Side-chain swaps in a minibinder against a DUF4404 family protein

The target was a DUF4404 family protein from Leptolyngbyaceae, and the sequence used may represent just one domain of it.

Target sequence: MPESTTEQPGIKELLTELQTAIASATELSEKGKTNALEQVKTLAEVGQNPEQPEKKSLGEKAMIFLKGTIANLPDTAKLAEASSKLLPLIAKALGLPM

Starting binder, a helical miniprotein of 80 residues: SPEEKLRRFIRNLKKLADKLIRKVEADPEAELEAIADFFLKASRLVKKAKSEEAWEVYNVVANLIIAGKYEEVKEYFKSV

A model of the two together, with the target as the first chain:
């Protein structure tokens, strides 16, 4: 049964942690942070509308965008470390490919 | 110069976007793989450009790709 449009257990906390890590990242420009945070919003919308195929497609692409952004950071960056833990959990919670 | 770096970034981003669009047109089932290759390479380019203007162009293109609006990507590059 797809979850309701309001919340999934744990997903709100995971997205909040990712949002905080992006906002505090010194490795991204301000416009880079803004775009990455827009994709966190997209993932939140996927969680709120889990039965909508177009939202899943948006979420898949948003995840790929974030992975690409993070892959270009040094391994020691706090955002890279946080994302290596958070992105798989977010993908699992939203039913998106890892 | 900063203007030359930005023009070079836009030119290179357009090349990556054109390649992505051709891949998706040829094989729609490979769309996610093609998008992954695009974002990995394009994020490297925008980082090297070291310019908020380059990030703004990248953000527009990225959001259009995420939305699946490939014709609008082509139109956008005519305006920059």
């Amino acid at each position: 049964m797809p979850e309701s449009t309001t919340e999934q257990p744990g997903i709100k906390e995971l997205l909040t942690e990712l949002q905080t890590a992006i906002a505090s990242a010194t490795e991204l420009s301000e416009k880079g942070k803004t775009n990455a945070l827009e994709q966190v919003k997209t993932l939140a919308e996927v969680g709120q509308n889990p039965e909508q195929p177009e939202k899943k497609s948006l979420g898949e692409k948003a995840m790929i965008f974030l992975k690409g952004t993070i892959a270009n950071l040094p391994d020691t960056a706090k955002l890279a470390e946080a994302s290596s833990k958070l992105l798989p959990l977010i993908a699992k919670a939203l039913g998106l490919p890892m | 110069s900063p203007e030359e770096k930005l023009r070079r970034f836009i030119r290179n981003l357009k090349k990556l976007a054109d390649k992505l669009i051709r891949k998706v047109e040829a094989d729609p089932e490979a769309e996610l793989e093609a998008i992954a290759d695009f974002f990995l390479k394009a994020s490297r380019l925008v980082k090297k450009a070291k310019s908020e203007e380059a990030w703004e162009v990248y953000n527009v293109v990225a959001n259009l790709i995420i939305a699946g609006k490939y014709e609008e990507v082509k139109e956008y590059f005519k305006s920059v």

The site was mostly helical. Target I64 and F65 formed a hydrophobic patch, with the charged E60 and K61 on one side and G68, T69 and N72 on the other. A second stretch of the target offered S29, K31, G32, N35, E38 and Q39, a largely polar surface. The binder's helix 2 ran along the first stretch, while its helix 3 followed the second and also reached the patch.

All structures here were predicted, and every effect on binding was inferred by scoring those models, with nothing measured. Each mutant was built on and compared with the baseline, meaning the best design up to that point.

E31F+L40A+E52W scored far below the starting design. Binder E31 had formed a salt bridge with target K61, the backbone of binder L40 had hydrogen-bonded to target N72, and binder E52 had rested against target K31 while bonding to its backbone. The mutant could not be placed reliably on the target, so its contacts were unknown. Trading acids near lysines for bulky aromatics plausibly cost charge complementarity, though no swap was tested alone.

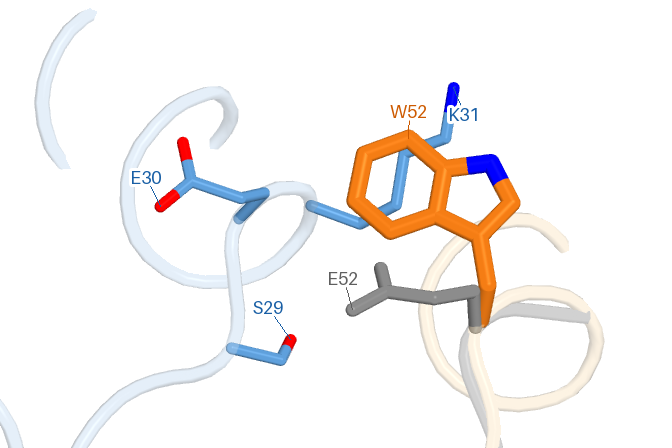
E52W near target S29, E30 and K31, with the mutant laid onto the earlier pose and the old side chain in gray, the new one in orange and target residues in blue. In every panel, a dashed line is a polar contact in that particular model; the text counts only contacts that most of the models share.

For R44S+N59D+A62M, the predicted effect was strongly negative. In the baseline, binder N59 hydrogen-bonded to target N35 and the K31 backbone, binder A62 sat against target F65, and binder R44 only grazed target N72. No dependable complex emerged afterward. Aspartate lacks asparagine's side-chain hydrogen-bond donor, and methionine needs much more room than alanine, so either could have upset the fit of helix 3.

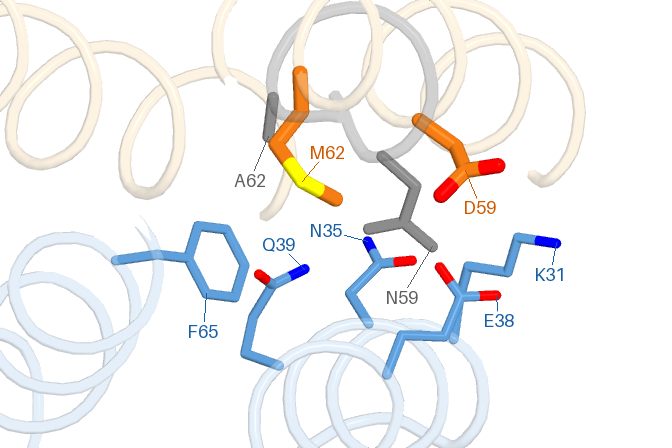
N59D and A62M with target K31, N35, E38, Q39 and F65.

I35E+F39Y was expected to be a much weaker binder. Binder I35 had leaned on target K61, and binder F39 had covered target I64 and F65. A glutamate beside a lysine might look attractive, but the prediction gave no trustworthy arrangement in which to check for a salt bridge. Both swaps added polarity to nonpolar contacts, and burying a carboxylate or hydroxyl without a good partner may have been the problem.

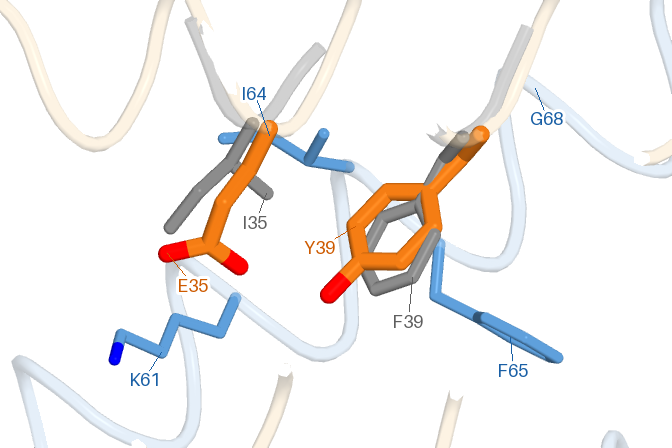
I35E and F39Y beside target K61, I64, F65 and G68.

S43Q+E52W+N59L was far inferior by the score. Binder S43 had hydrogen-bonded to target N72 and the G68 backbone, while binder E52 and N59 had tied helix 3 to the region around target K31 and N35. The mutant's position was uncertain, perhaps because polar contacts were disturbed on both helices at once.

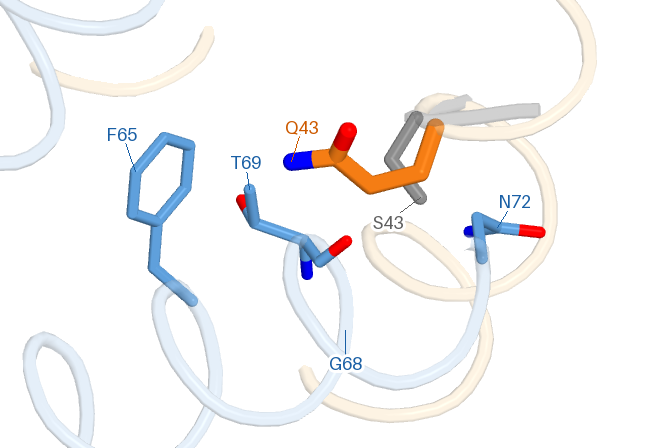
S43Q overlaid on the earlier pose, near target F65, G68, T69 and N72.

I35L+E52R was expected to reduce affinity sharply. The old contacts were binder I35 with target K61 and binder E52 with target K31, and the new ones could not be established. Arginine put a positive charge where an acid had met a lysine, which suggests repulsion. Leucine's different branching could also have mattered.

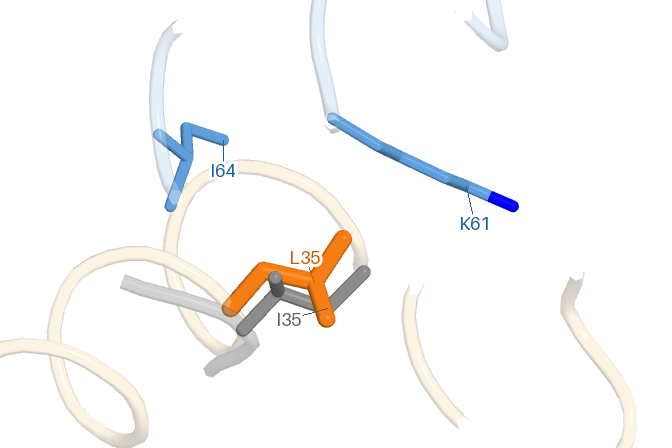
I35L next to target K61 and I64.

N59W+Y70E scored far below the baseline. Binder Y70, on helix 4, had no consistent contact with the target, whereas binder N59 had fitted against target N35. The model did not settle on a convincing complex. Tryptophan may have been a poor match for that polar spot, although an effect of Y70E on the binder's own fold could not be excluded.

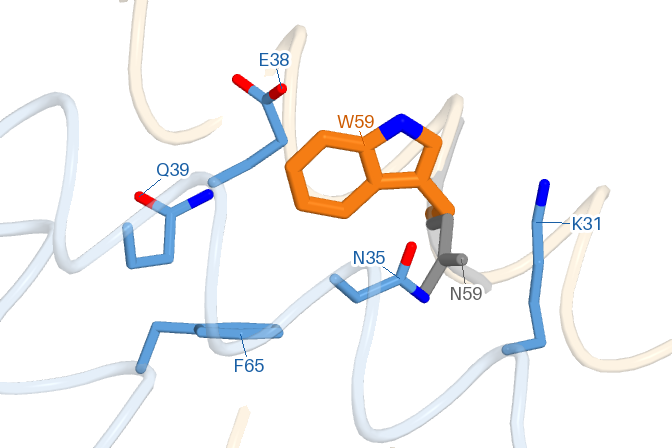
N59W among target K31, N35, E38, Q39 and F65.

The predicted effect of L32A+I65V was large and negative. Binder L32 had spanned target E60, K61 and I64, while binder I65 only brushed target K61. Both side chains became shorter, and the docking became unreliable. Alanine cannot cover the surface that leucine does, making L32A the likelier cause, though the pair was never separated.

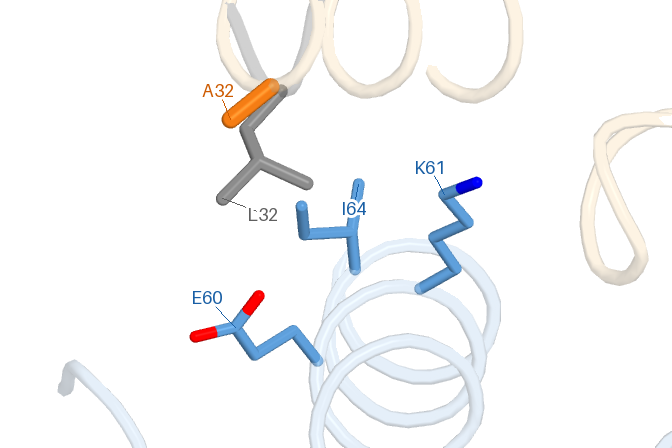
L32A superimposed on the earlier pose, with target E60, K61 and I64.

R44K+K47V+W55E scored about level with the baseline and was not kept. Binder W55 had lain across target S29, K31 and G32, with a hydrogen bond to S29. Glutamate preserved that bond and the K31 contact, and added a bond to the G32 backbone. Binder K44 settled against target N72, but binder V47 lost the bond that lysine had made to the N72 backbone, and binder I66 came away from target Q39. Gains and losses may have cancelled.

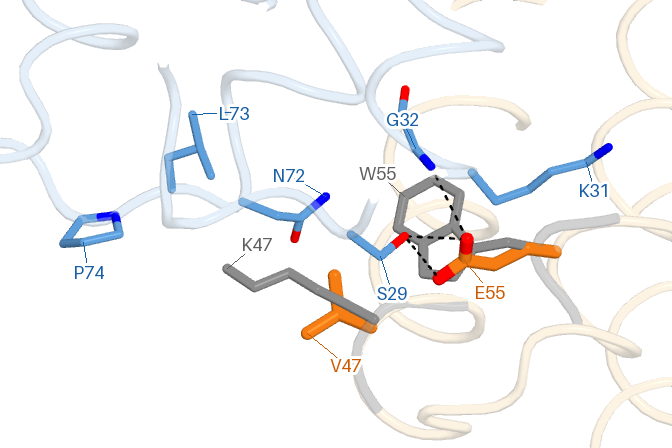
W55E and K47V with target S29, K31, G32, N72, L73 and P74.

W55E+A67E was expected to be a stronger binder, and it became the baseline. Binder E55 again hydrogen-bonded to target S29 and the G32 backbone while lying against K31. A carboxylate suits such a spot at the start of a helix, where backbone NH groups are often free. Binder position 67 only skimmed target L58 before and after, and binder N63 lost its bond to target E38. The contacts pointed toward W55E as the useful swap, but the added charge at 67 may also have contributed.

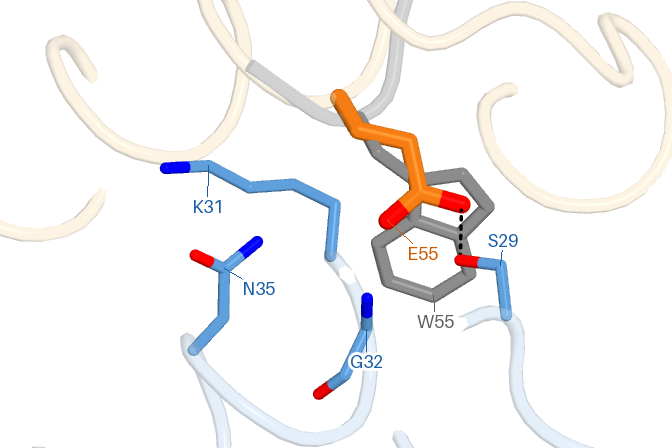
W55E beside target S29, K31, G32 and N35.

On this new baseline, K47E+E56P was expected to reduce affinity greatly. Binder K47 had donated a hydrogen bond to the target N72 backbone, and binder E56 had formed a salt bridge with target K31. No credible binding mode remained. Losing the K47 bond had been tolerated in the mutant containing K47V, so suspicion fell on proline, which removes the acid and tends to break helices, or on the charge reversal at 47.

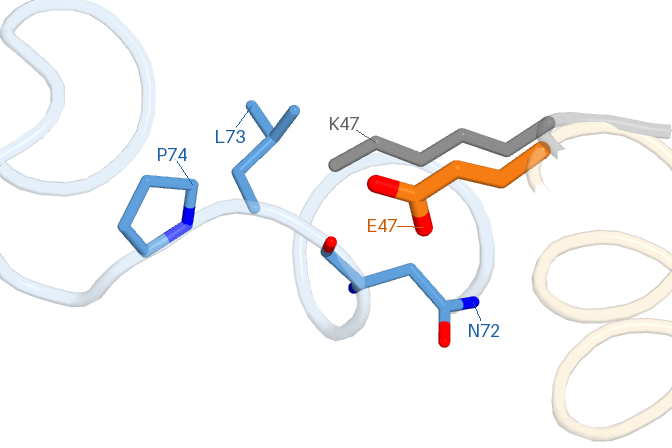
K47E placed on the earlier pose, near target N72, L73 and P74.

E55H+E56Q+I66L was much inferior by the score. Binder E55 and E56 had engaged the target's S29 to G32 segment, and binder I66 had touched target K61. The new complex was too uncertain to read. Removing both acids beside target K31 offered a reasonable explanation, with the altered shape at 66 another possibility.

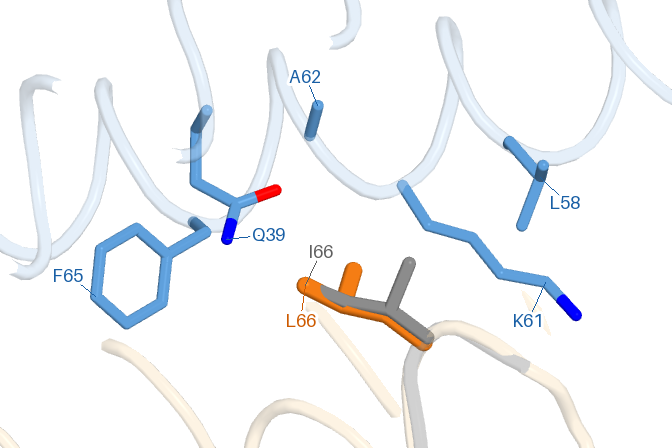
I66L mapped onto the earlier pose, with target Q39, L58, K61, A62 and F65.

E55L+E56D+N59L had a strongly negative predicted effect. Leucine at binder 55 could not reproduce glutamate's hydrogen bonds to target S29 and G32, aspartate at 56 had less reach toward target K31, and leucine at 59 replaced an amide that had rested on target N35. With no reliable placement for the mutant, a loss of polar complementarity remained an inference.

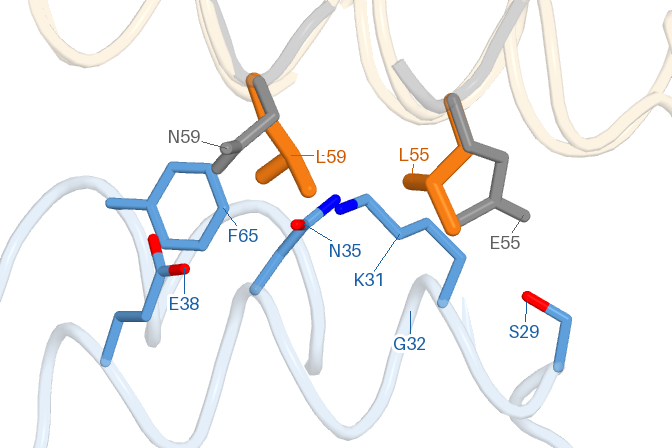
E55L and N59L laid over the earlier pose, near target S29, K31, G32 and N35.

A36D+S43A scored far below the baseline. Alanine at binder 43 gave up serine's hydrogen bonds to target G68 and N72, leaving only glancing contact. Binder D36 pressed against target I64, which alanine had hardly reached. Binder I35 also gained contact with I64, while binder L32 lost target K61. The missing bonds and a charge against the hydrophobic patch were both likely penalties.

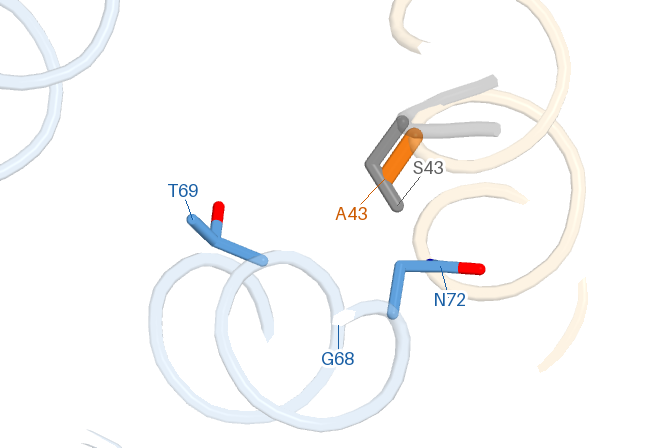
S43A facing target G68, T69 and N72.

S43Y+R44S was expected to enhance affinity, and both swaps were carried forward. Tyrosine also gave up the hydrogen bonds of binder S43, but it spread over target L28, T69 and N72. Binder position 44 stayed at the fringe of N72. Broad contact from the ring probably repaid the lost bonds in a way alanine could not, although S43Y was not tested alone.

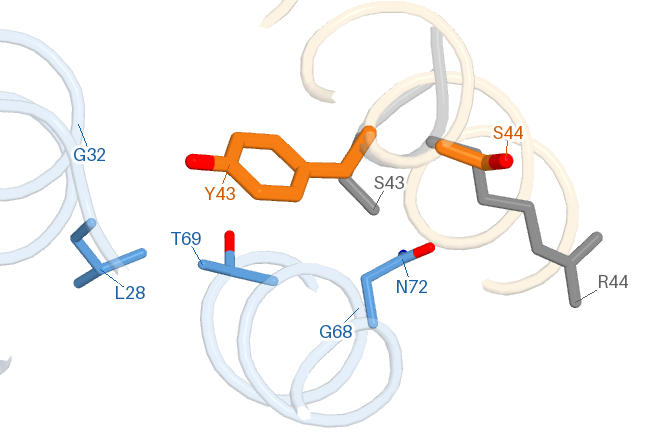
S43Y and R44S with target L28, G32, G68, T69 and N72.

L20A+A42G+S44K scored above that design and replaced it as the baseline. Binder positions 20 and 42 made no lasting target contact in either form, and binder K44, like serine, had only marginal contact with target N72. Elsewhere, binder L32 gained contact with target E60 and binder N63 bonded to target N35, while binder Y43 lost target L28. The contacts did not clearly explain the gain, though a small shift of the helices was possible.

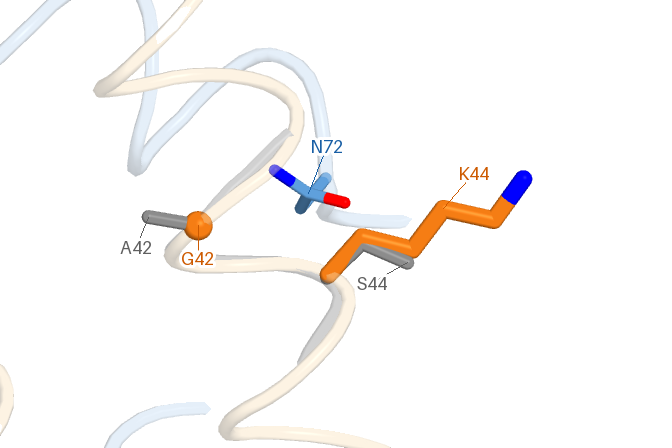
S44K and A42G shown with target N72.

L40K+K44L+E67D was expected to be a far weaker binder. Binder K40 met target A71 but no longer made leucine's backbone hydrogen bond to target N72. Binder L44 moved against N72 as binder Y43 lost contact with it, and binder I66 separated from target K61. Binder D67 remained peripheral to target L58. The new contacts seem to have come at the expense of more useful ones.

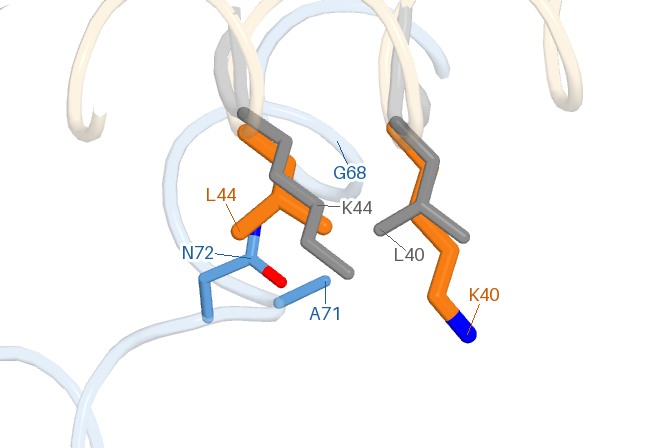
L40K and K44L near target G68, A71 and N72.

Y43L+K50G was inferior by a wide margin in the score. Leucine at binder 43 still reached target T69 and N72, and binder loop position 50 had no regular target contact either way. The losses appeared on helix 3, where binder E52 and E55 stopped resting against target K31 and E55 lost its bond to the target G32 backbone. Either removing the ring or loosening the loop with glycine could have changed how that helix sat.

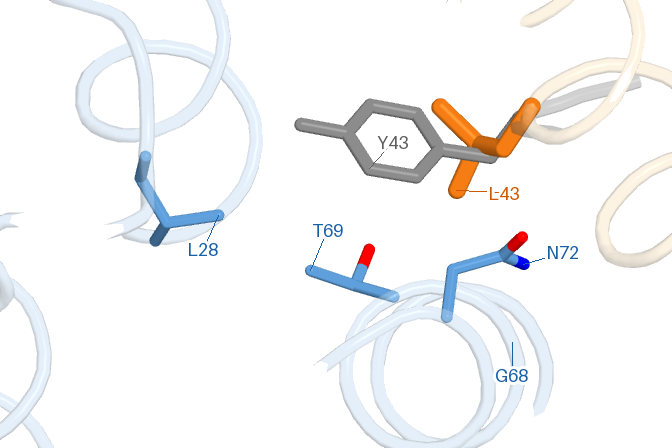
Y43L among target L28, G68, T69 and N72.

For L40E+N63I, the predicted effect was negative, though less severe. Binder E40 retained the backbone bond to target N72 and added contact with A71. Isoleucine at binder 63 lost the hydrogen bond to target N35 and scarcely reached N35 or E38, while binder E52 and E55 again lost their close fit against target K31. A loosened helix 3 was a plausible cause, but the new charge at 40 may have shared the blame.

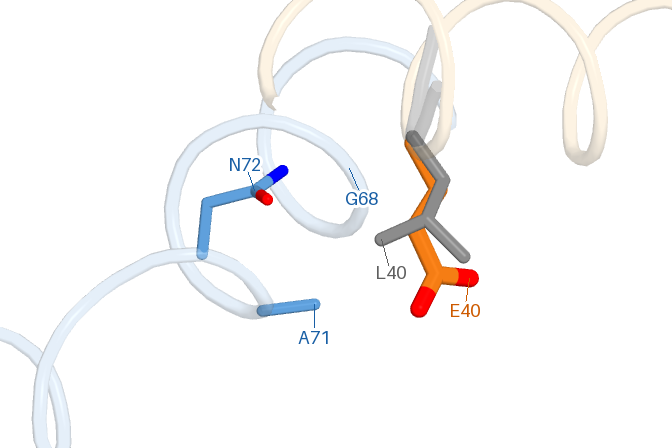
L40E beside target G68, A71 and N72.

The best design overall carried L20A+A42G+S43Y+R44K+W55E+A67E relative to the start, with position 44 having passed through serine. It scored far above the starting design, and its interface was predicted with confidence.

Its sequence: SPEEKLRRFIRNLKKLADKAIRKVEADPEAELEAIADFFLKGYKLVKKAKSEEAEEVYNVVANLIIEGKYEEVKEYFKSV

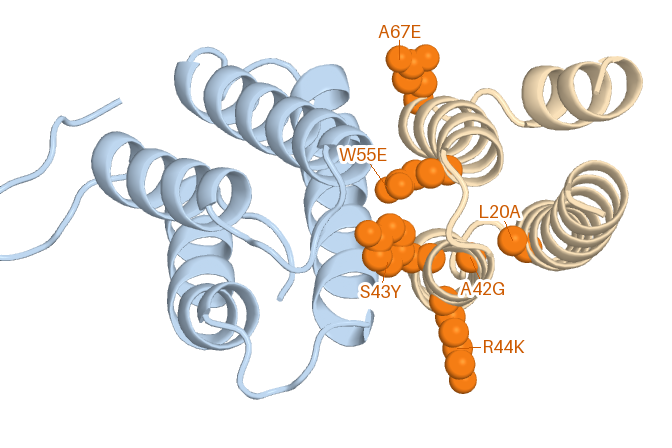
The whole final complex, with the target in pale blue, the binder in pale orange and side chains that differ from the start as orange spheres.

Taken together, the predictions favored a nonpolar center with well-matched polar edges. Binder L32, I35, F39, Y58, A62 and I66 covered target I64, F65 and their neighbors. Acids met the target's lysines, with binder E31 at target K61 and binder E52, E55 and E56 around target K31, where E55 also bonded to target S29 and G32. Asparagines at binder 59 and 63 suited target N35. Near target T69 and N72, the preferred combination was tyrosine at binder 43 and leucine at 40 with its backbone bond intact.

Because every mutant combined swaps, the things to avoid were patterns more than proven single effects. The predictions disfavored mutants that trimmed or added polarity to the nonpolar center, removed the acids around target K31, replaced the amides facing target N35, or put proline in helix 3. They favored keeping that framework while offering a hydrogen-bond acceptor at binder 55 and a broad aromatic side chain at 43.